Q: The target is Ribonuclease VapC from Verrucomicrobiota: MILDTCALLWLPSGDPRLTPQARERLAAERTVSFCAISAFEIALKVRDRKLELPLPPARWVRAMVDHYGLTEIPLDAELCAAAAALPPYHRDPADRFIIAAAQRLRLPVVTVDQRFAAYGVELVH

The starting nanobody, numbered sequentially along its chain, is: EVQLVESGGGLVQPGGSLRLSCAASGFTSRINSMAWFRQAPGKEREFVAESYRRGYIEYGASVVGRFTMSRDDSKNTVYLQMNSLRAEDTAVYYCAAVTFDVSGPIEEYWGQGTLVTVSS

Folding the sequences together gives this model.
Amino acid sequence: MILDTCALLWLPSGDPRLTPQARERLAAERTVSFCAISAFEIALKVRDRKLELPLPPARWVRAMVDHYGLTEIPLDAELCAAAAALPPYHRDPADRFIIAAAQRLRLPVVTVDQRFAAYGVELVH
Amino acid sequence: EVQLVESGGGLVQPGGSLRLSCAASGFTSRINSMAWFRQAPGKEREFVAESYRRGYIEYGASVVGRFTMSRDDSKNTVYLQMNSLRAEDTAVYYCAAVTFDVSGPIEEYWGQGTLVTVSS
């Protein structure tokens, strides 16, 4: 499973937008991943004062990785090109990287954004 | 009561060594990481080192190769071995801990700091 940026943020807070069903599936998974682009998006929102975190973004992400045993999906040139080539059903650049990663790895995405489904990605919510 | 207690600060000559300790007590949530920061007068707080429960350790660029962090999980204590000290290492050194609560958010705790002075 791949967490989208919102799901990553909701995981430690107990936010009900990450449903009990989604939390049960996450707890049962051997591998829970996030795309590196989510760290960039979080850092921008903190810089722009649109998000408050208890730690600076890089330390927050490291703490999340260590606590939950998350796997980081890196950005490489092939993934970036694939994200750019996606049909224009969803224009947010960060979400396009996540969609492309989910397609390459054939993994479901934990997200409430129904637009991911237009790319043939399984949604968990 | 949650407490982080730093010790081992003092006066040392350039090129010398010093070992800092930070003991954690009173925590009911699991400590995910412990870290060292420092603040020189008139400057922003600077990251020094952080040790995570799963064994990853990160160092600040200004201290890599000179400082070594270690952890004794049985005592919830971290150490900072500072070698090849320079005048620019003069600062108050702070210990920090990051916790996760089972049902709550990430929290960060700070000690009161210990002064390190590097001077001839």
């Amino acid at each position: 499973m791949i967490l989208d940026t919102c799901a990553l943020l909701w995981l430690p807070s107990g936010d009900p937008r990450l449903t009990p069903q989604a939390r049960e599936r996450l707890a049962a998974e051997r591998t829970v991943s996030f795309c590196a682009i989510s760290a960039f998006e979080i850092a921008l929102k903190v810089r722009d004062r649109k998000l408050e975190l208890p730690l600076p973004p890089a330390r927050w992400v490291r703490a999340m990785v260590d606590h939950y045993g998350l796997t980081e999906i890196p950005l490489d040139a092939e993934l970036c090109a694939a994200a750019a080539a996606l049909p224009p059903y969803h224009r947010d650049p960060a979400d396009r990287f996540i969609i492309a990663a989910a397609q390459r790895l054939r993994l479901p995405v934990v997200t409430v954004d129904q637009r991911f489904a237009a790319y043939g990605v399984e949604l968990v919510h | 009561e949650v407490q982080l207690v730093e010790s081992g600060g003092g006066l040392v000559q350039p090129g010398g060594s010093l070992r800092l300790s930070c003991a954690a007590s009173g925590f009911t949530s699991r400590i995910n990481s412990m870290a060292w920061f420092r603040q020189a007068p008139g400057k922003e707080r600077e990251f020094v080192a952080e040790s995570y429960r799963r064994g990853y350790i990160e160092y600040g660029a200004s201290v890599v190769g000179r400082f070594t962090m270690s952890r004794d999980d049985s005592k919830n204590t971290v150490y900072l071995q500072m070698n090849s000290l320079r005048a620019e290492d003069t600062a108050v050194y702070y210990c920090a801990a990051v916790t996760f609560d089972v049902s709550g958010p990430i929290e960060e705790y700070w000690g009161q700091g210990t002064l390190v002075t590097v001077s001839s």

A: Every structure and outcome here comes from computation, not from an assay.

Q: Round 1 is E50P/Y52H/R53Y in the binder's CDR2. E50 forms a salt bridge with target R59, Y52 rests against target R62 and D66, and R53 grazes D66 and H67. Is the variant predicted to outperform the start?

A: No, it is predicted to underperform badly, with no reliable binding pose. Proline removes the charge facing R59 and may distort the strand, though any of the mutations could contribute.

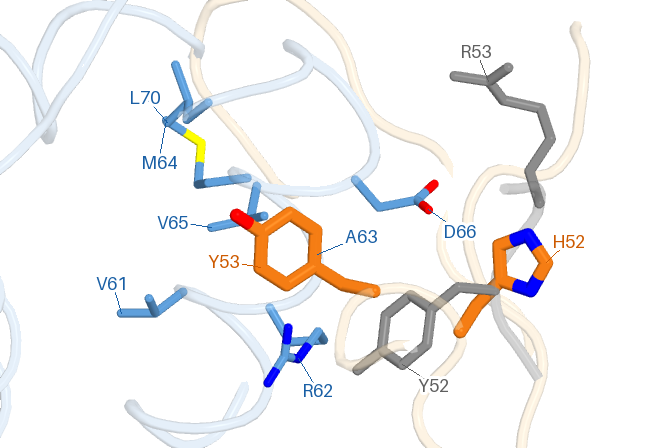
Y52H and R53Y overlaid on the earlier pose near target R62 and D66, with old side chains gray, new ones orange and target residues blue. The close-ups each come from a single predicted structure, whose polar contacts are dashed; the text follows the consensus of the predictions, so the two can differ.

Q: Round 2 is R53K/E108D. In CDR3, E108 touches target L55 and pairs with R59, while R53 makes only glancing contact. What is the expected effect on affinity?

A: Predicted affinity falls sharply, and the binder has no clear placement. Both charges are preserved, so side-chain reach or shape may matter.

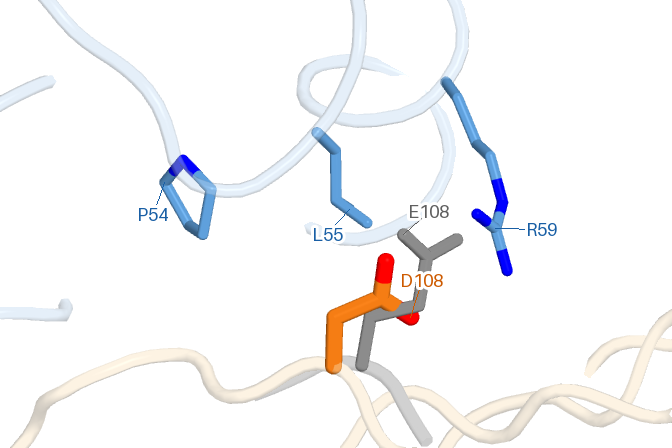
E108D beside target P54, L55 and R59.

Q: Round 3 is R54P/Y56A/V98T. Binder R54 hydrogen-bonds with target D66, Y56 leans on target R62, and V98 meets target L55. Does it help or hurt?

A: It is predicted to hurt greatly, leaving the pose uncertain. Proline has no backbone NH to donate, alanine lacks the ring, and threonine puts a hydroxyl beside a leucine. Each is a plausible cost.

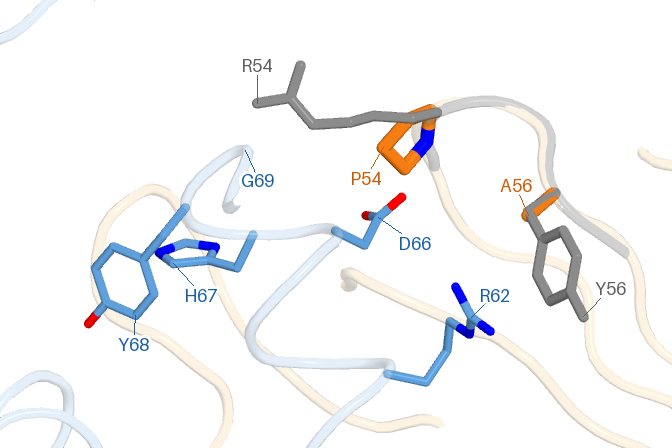
R54P and Y56A overlaid on the earlier pose near target R62 and D66.

Q: Round 4 is S103G, at a CDR3 serine with no steady target contact. Should it bind better than the start?

A: No, it is predicted to underperform, with no dependable pose. The contacts don't explain this; glycine may loosen the loop.

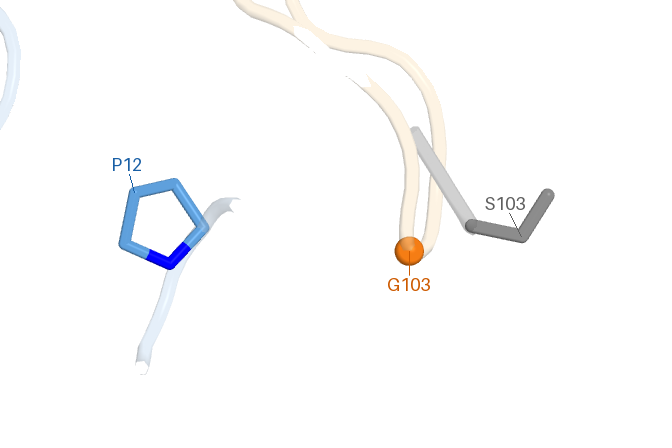
S103G near target P12.

Q: Round 5 is N32I/E108W. N32, in CDR1, hydrogen-bonds to target D66, and E108 contacts target L55 and R59. How does modelled affinity respond?

A: It drops steeply, and no convincing complex forms. Isoleucine cannot make that side-chain hydrogen bond, and tryptophan may be too bulky at 108.

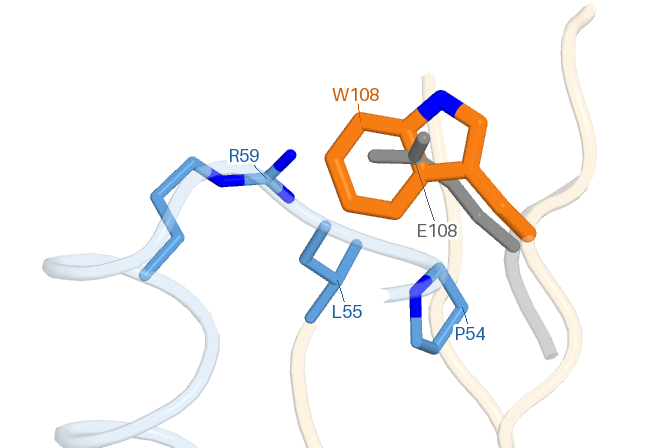
E108W overlaid on the earlier pose beside target P54, L55 and R59.

Q: Round 6 is Y52F/E108V. Y52 lies against target R62 and D66, and E108 has its L55 contact and R59 salt bridge. Help or hurt?

A: It is predicted to help, and becomes the best design so far. F52 keeps the tyrosine's contacts, while V108 gives up the salt bridge and nestles against target P54 and L55. Framework F37 and F47 gain contacts with target P56 and R59, respectively, and N32 switches from D66 to H67. Binder R54 loses a backbone bond to D66, and F100 loses target M64. Valine plausibly suits the nonpolar patch, but neither mutation is tested alone.

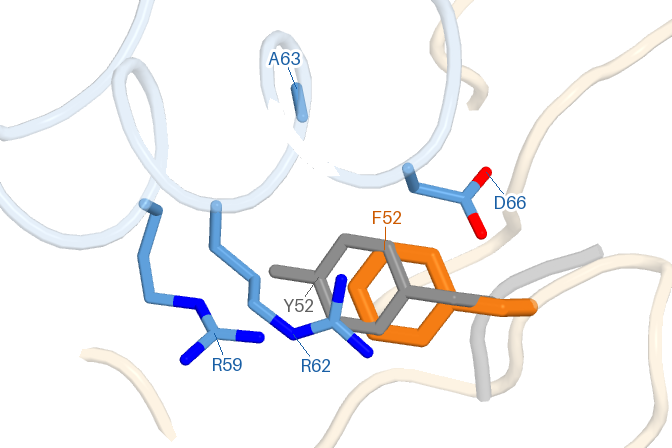
Y52F beside target R62 and D66.

Q: Round 7 adds F100T/P105Y/V108Y to that design. In CDR3, F100 contacts target A63 and H67, P105 brushes target P12, and V108 sits on P54 and L55. Is it expected to beat the best design so far?

A: No, it is predicted to fall far short, without a settled pose. Tyrosine may crowd position 108, and losing proline may reshape the loop.

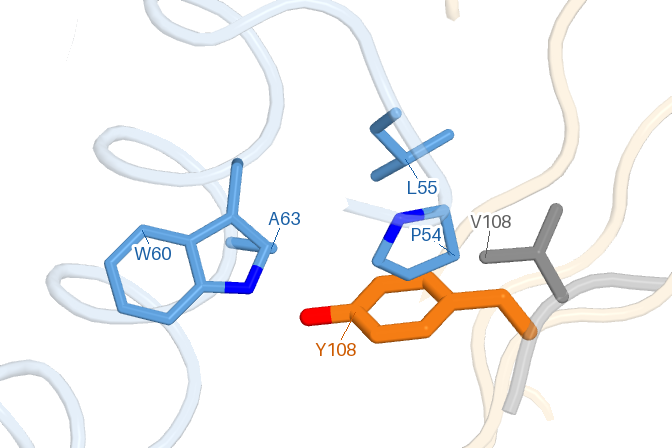
V108Y near target P54, L55 and W60.

Q: Round 8 is E58Q/G104W. E58, in CDR2, forms salt bridges with target R59 and R62, and G104 skims target P12 and S13. What happens to affinity?

A: Predicted affinity decreases greatly, and the docking is unresolved. Glutamine cannot balance the arginines' charge, and tryptophan may not fit where glycine does.

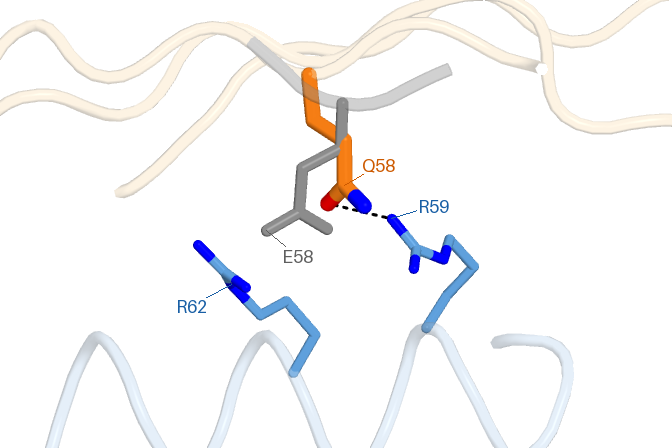
E58Q facing target R59 and R62.

Q: Round 9 is E50D/Y56E/F100Q. E50 pairs with target R59, Y56 now only grazes R62 and D66, and F100 rests on A63 and H67. Does this help or hurt?

A: In the prediction it hurts badly, with no trustworthy pose. Aspartate may fall short of R59, or E56 may repel D66; their effects cannot be separated from that of Q100.

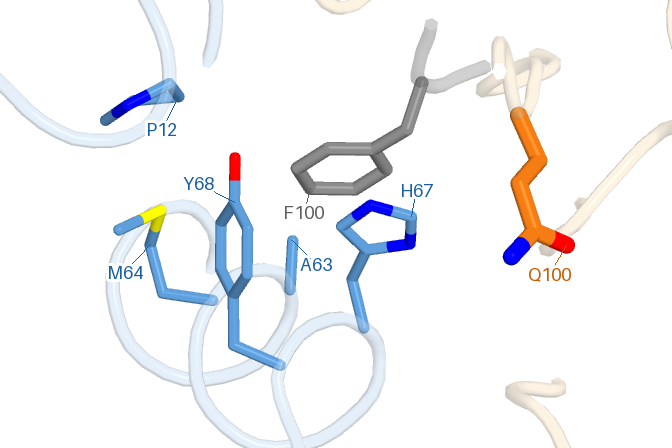
F100Q overlaid on the earlier pose near target A63, M64 and H67.

Q: Round 10 is T99V/D101T/S103G, all in CDR3. T99 and D101 have no steady target contact, and S103 just reaches target G14. Does it outperform the best design so far?

A: Yes, it is predicted to, and it is carried forward. V99 and T101 still lack steady contacts, G103 brushes target S13 and G14, and F100 regains M64. A change in loop shape could explain the gain. S103G alone was unfavorable in the starting design, so its effect may depend on context, or the other mutations may outweigh it.

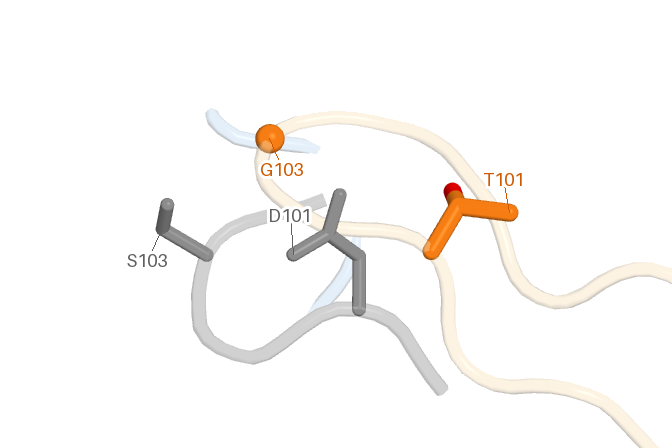
S103G and D101T, with no target residue close enough to be drawn.

Q: Round 11 is F52W/I106G. F52 touches target R62 and D66, and I106, in CDR3, fits against target P12, P54, W60 and M64. What is the effect on affinity?

A: Predicted affinity is much lower, and the binder shifts. W52 adds target A63, but G106 retains only a faint touch on P54. Binder R53 and R54 gain backbone bonds to D66, while F37 loses P56, F47 loses R59, and E58 loses its R59 salt bridge. Stripping away isoleucine's hydrophobic contacts is a likely cost, though the larger ring could also displace the binder.

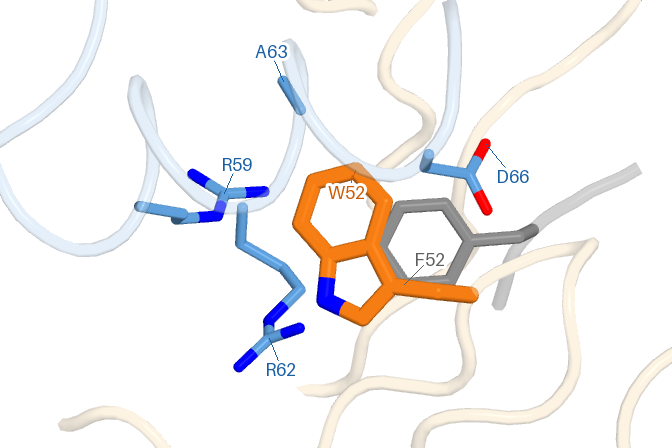
F52W beside target R62, A63 and D66.

Q: Round 12 is Y56F, where the tyrosine lies against target R62. Help or hurt?

A: Neither: predicted binding is about the same, so Y56 stays. F56 touches R62 only lightly, and the hydroxyl appears to contribute little.

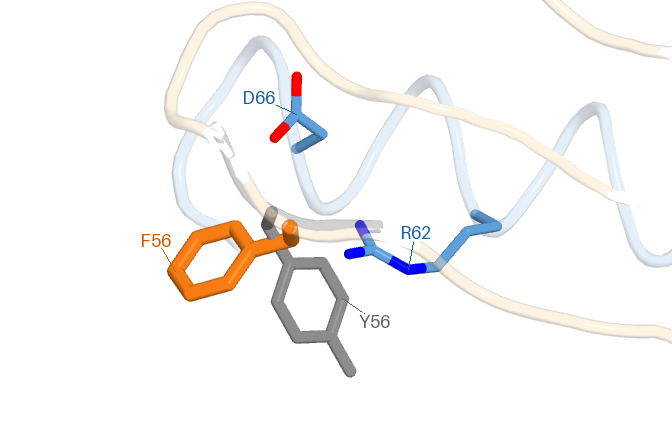
Y56F near target R62 and D66.

Q: Round 13 is N32I/E58D/G103S. N32 hydrogen-bonds to target H67, E58 bridges R59 and R62, and G103 skims S13 and G14. Should this surpass the best design so far?

A: No, it is predicted to do far worse, with no firm placement. Isoleucine forfeits the hydrogen bond, and the shorter aspartate may struggle to span both arginines.

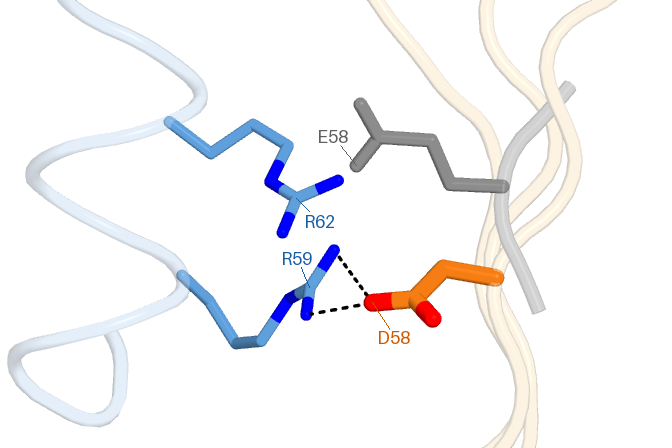
E58D facing target R59 and R62.

Q: Round 14 is E58D/I106V/V108S. E58 pairs with the target arginines, I106 contacts target P12, P54, W60 and M64, and V108 contacts P54 and L55. How does affinity change?

A: Computed affinity falls a long way, and the pose is undetermined. The mutations shorten the acid, trim one hydrophobic side chain and make another polar, so both charge pairing and packing may suffer.

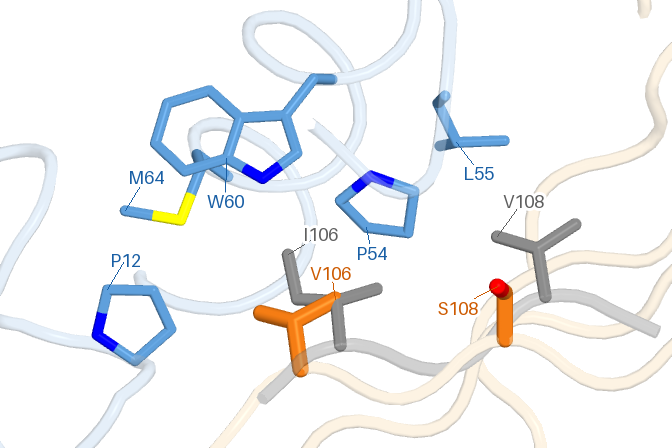
I106V and V108S near target P12, P54, L55, W60 and M64.

Q: Round 15 is F100G. The ring lies against target A63, M64, H67 and Y68. Does it help or hurt?

A: It is predicted to help, and is kept. G100 hardly touches H67, but T101 now makes a backbone hydrogen bond to H67, and G104 makes them to H67 and Y68. V98 loses target L55. I106 leaves P54, gains A63, H67 and Y68, and bonds backbone to backbone with P12. Glycine probably lets the loop refold, with I106 taking over the ring's surface. Threonine and glutamine, tried only alongside other mutations, may not allow that.

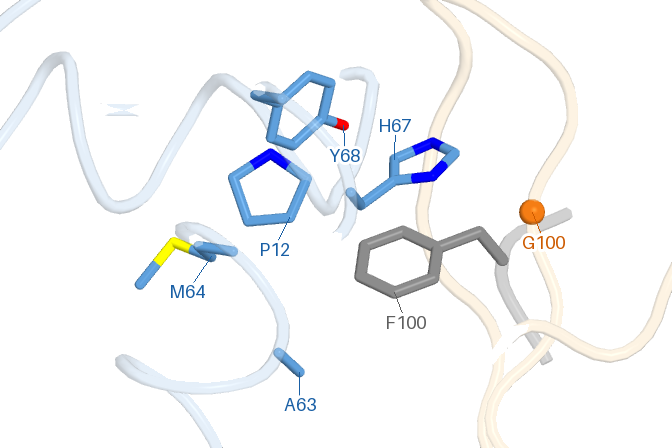
F100G near target A63, M64, H67 and Y68.

Q: Which design is best overall?

A: The round 15 design, carrying Y52F/T99V/F100G/D101T/S103G/E108V, is predicted to bind far better than the start, with a confidently modelled interface: EVQLVESGGGLVQPGGSLRLSCAASGFTSRINSMAWFRQAPGKEREFVAESFRRGYIEYGASVVGRFTMSRDDSKNTVYLQMNSLRAEDTAVYYCAAVVGTVGGPIEVYWGQGTLVTVSS

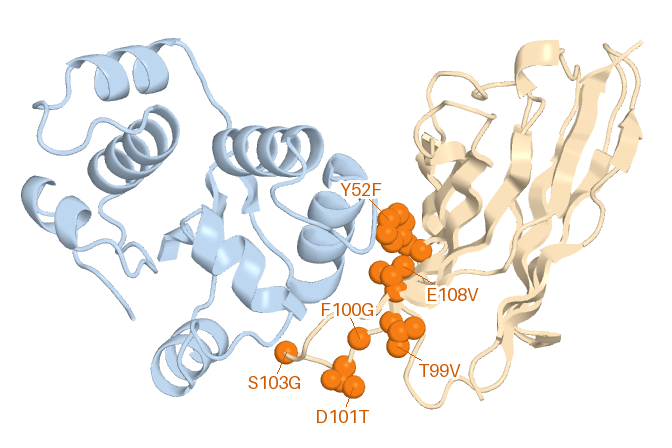
The final complex, with the target pale blue, the binder pale orange and side chains that differ from the start as orange spheres.

Q: What does this target want from a binder?

A: The predictions favor glutamates at binder positions 50 and 58, with both facing target R59 and E58 also reaching R62. Aromatic F37 and F47 lie against R59, F52 covers R62 and D66, and polar N32 hydrogen-bonds to H67. Position 56 accepts tyrosine or phenylalanine.

On the target's nonpolar surface, they favor branched hydrophobic residues: I106 against P12, W60, A63, M64 and Y68, and V108 against P54, L55 and W60. Framework W110 also covers L55 and bonds to the backbone of P54. Glycine at 100 seems to let the CDR3 backbone at T101 and G104 engage H67 and Y68.

They disfavor shortening or neutralizing those glutamates, putting proline at 50 or 54, replacing N32 with isoleucine, shrinking I106, and placing large aromatic or small polar residues at 108. These cautions all come from combined mutations, so each individual cost remains uncertain.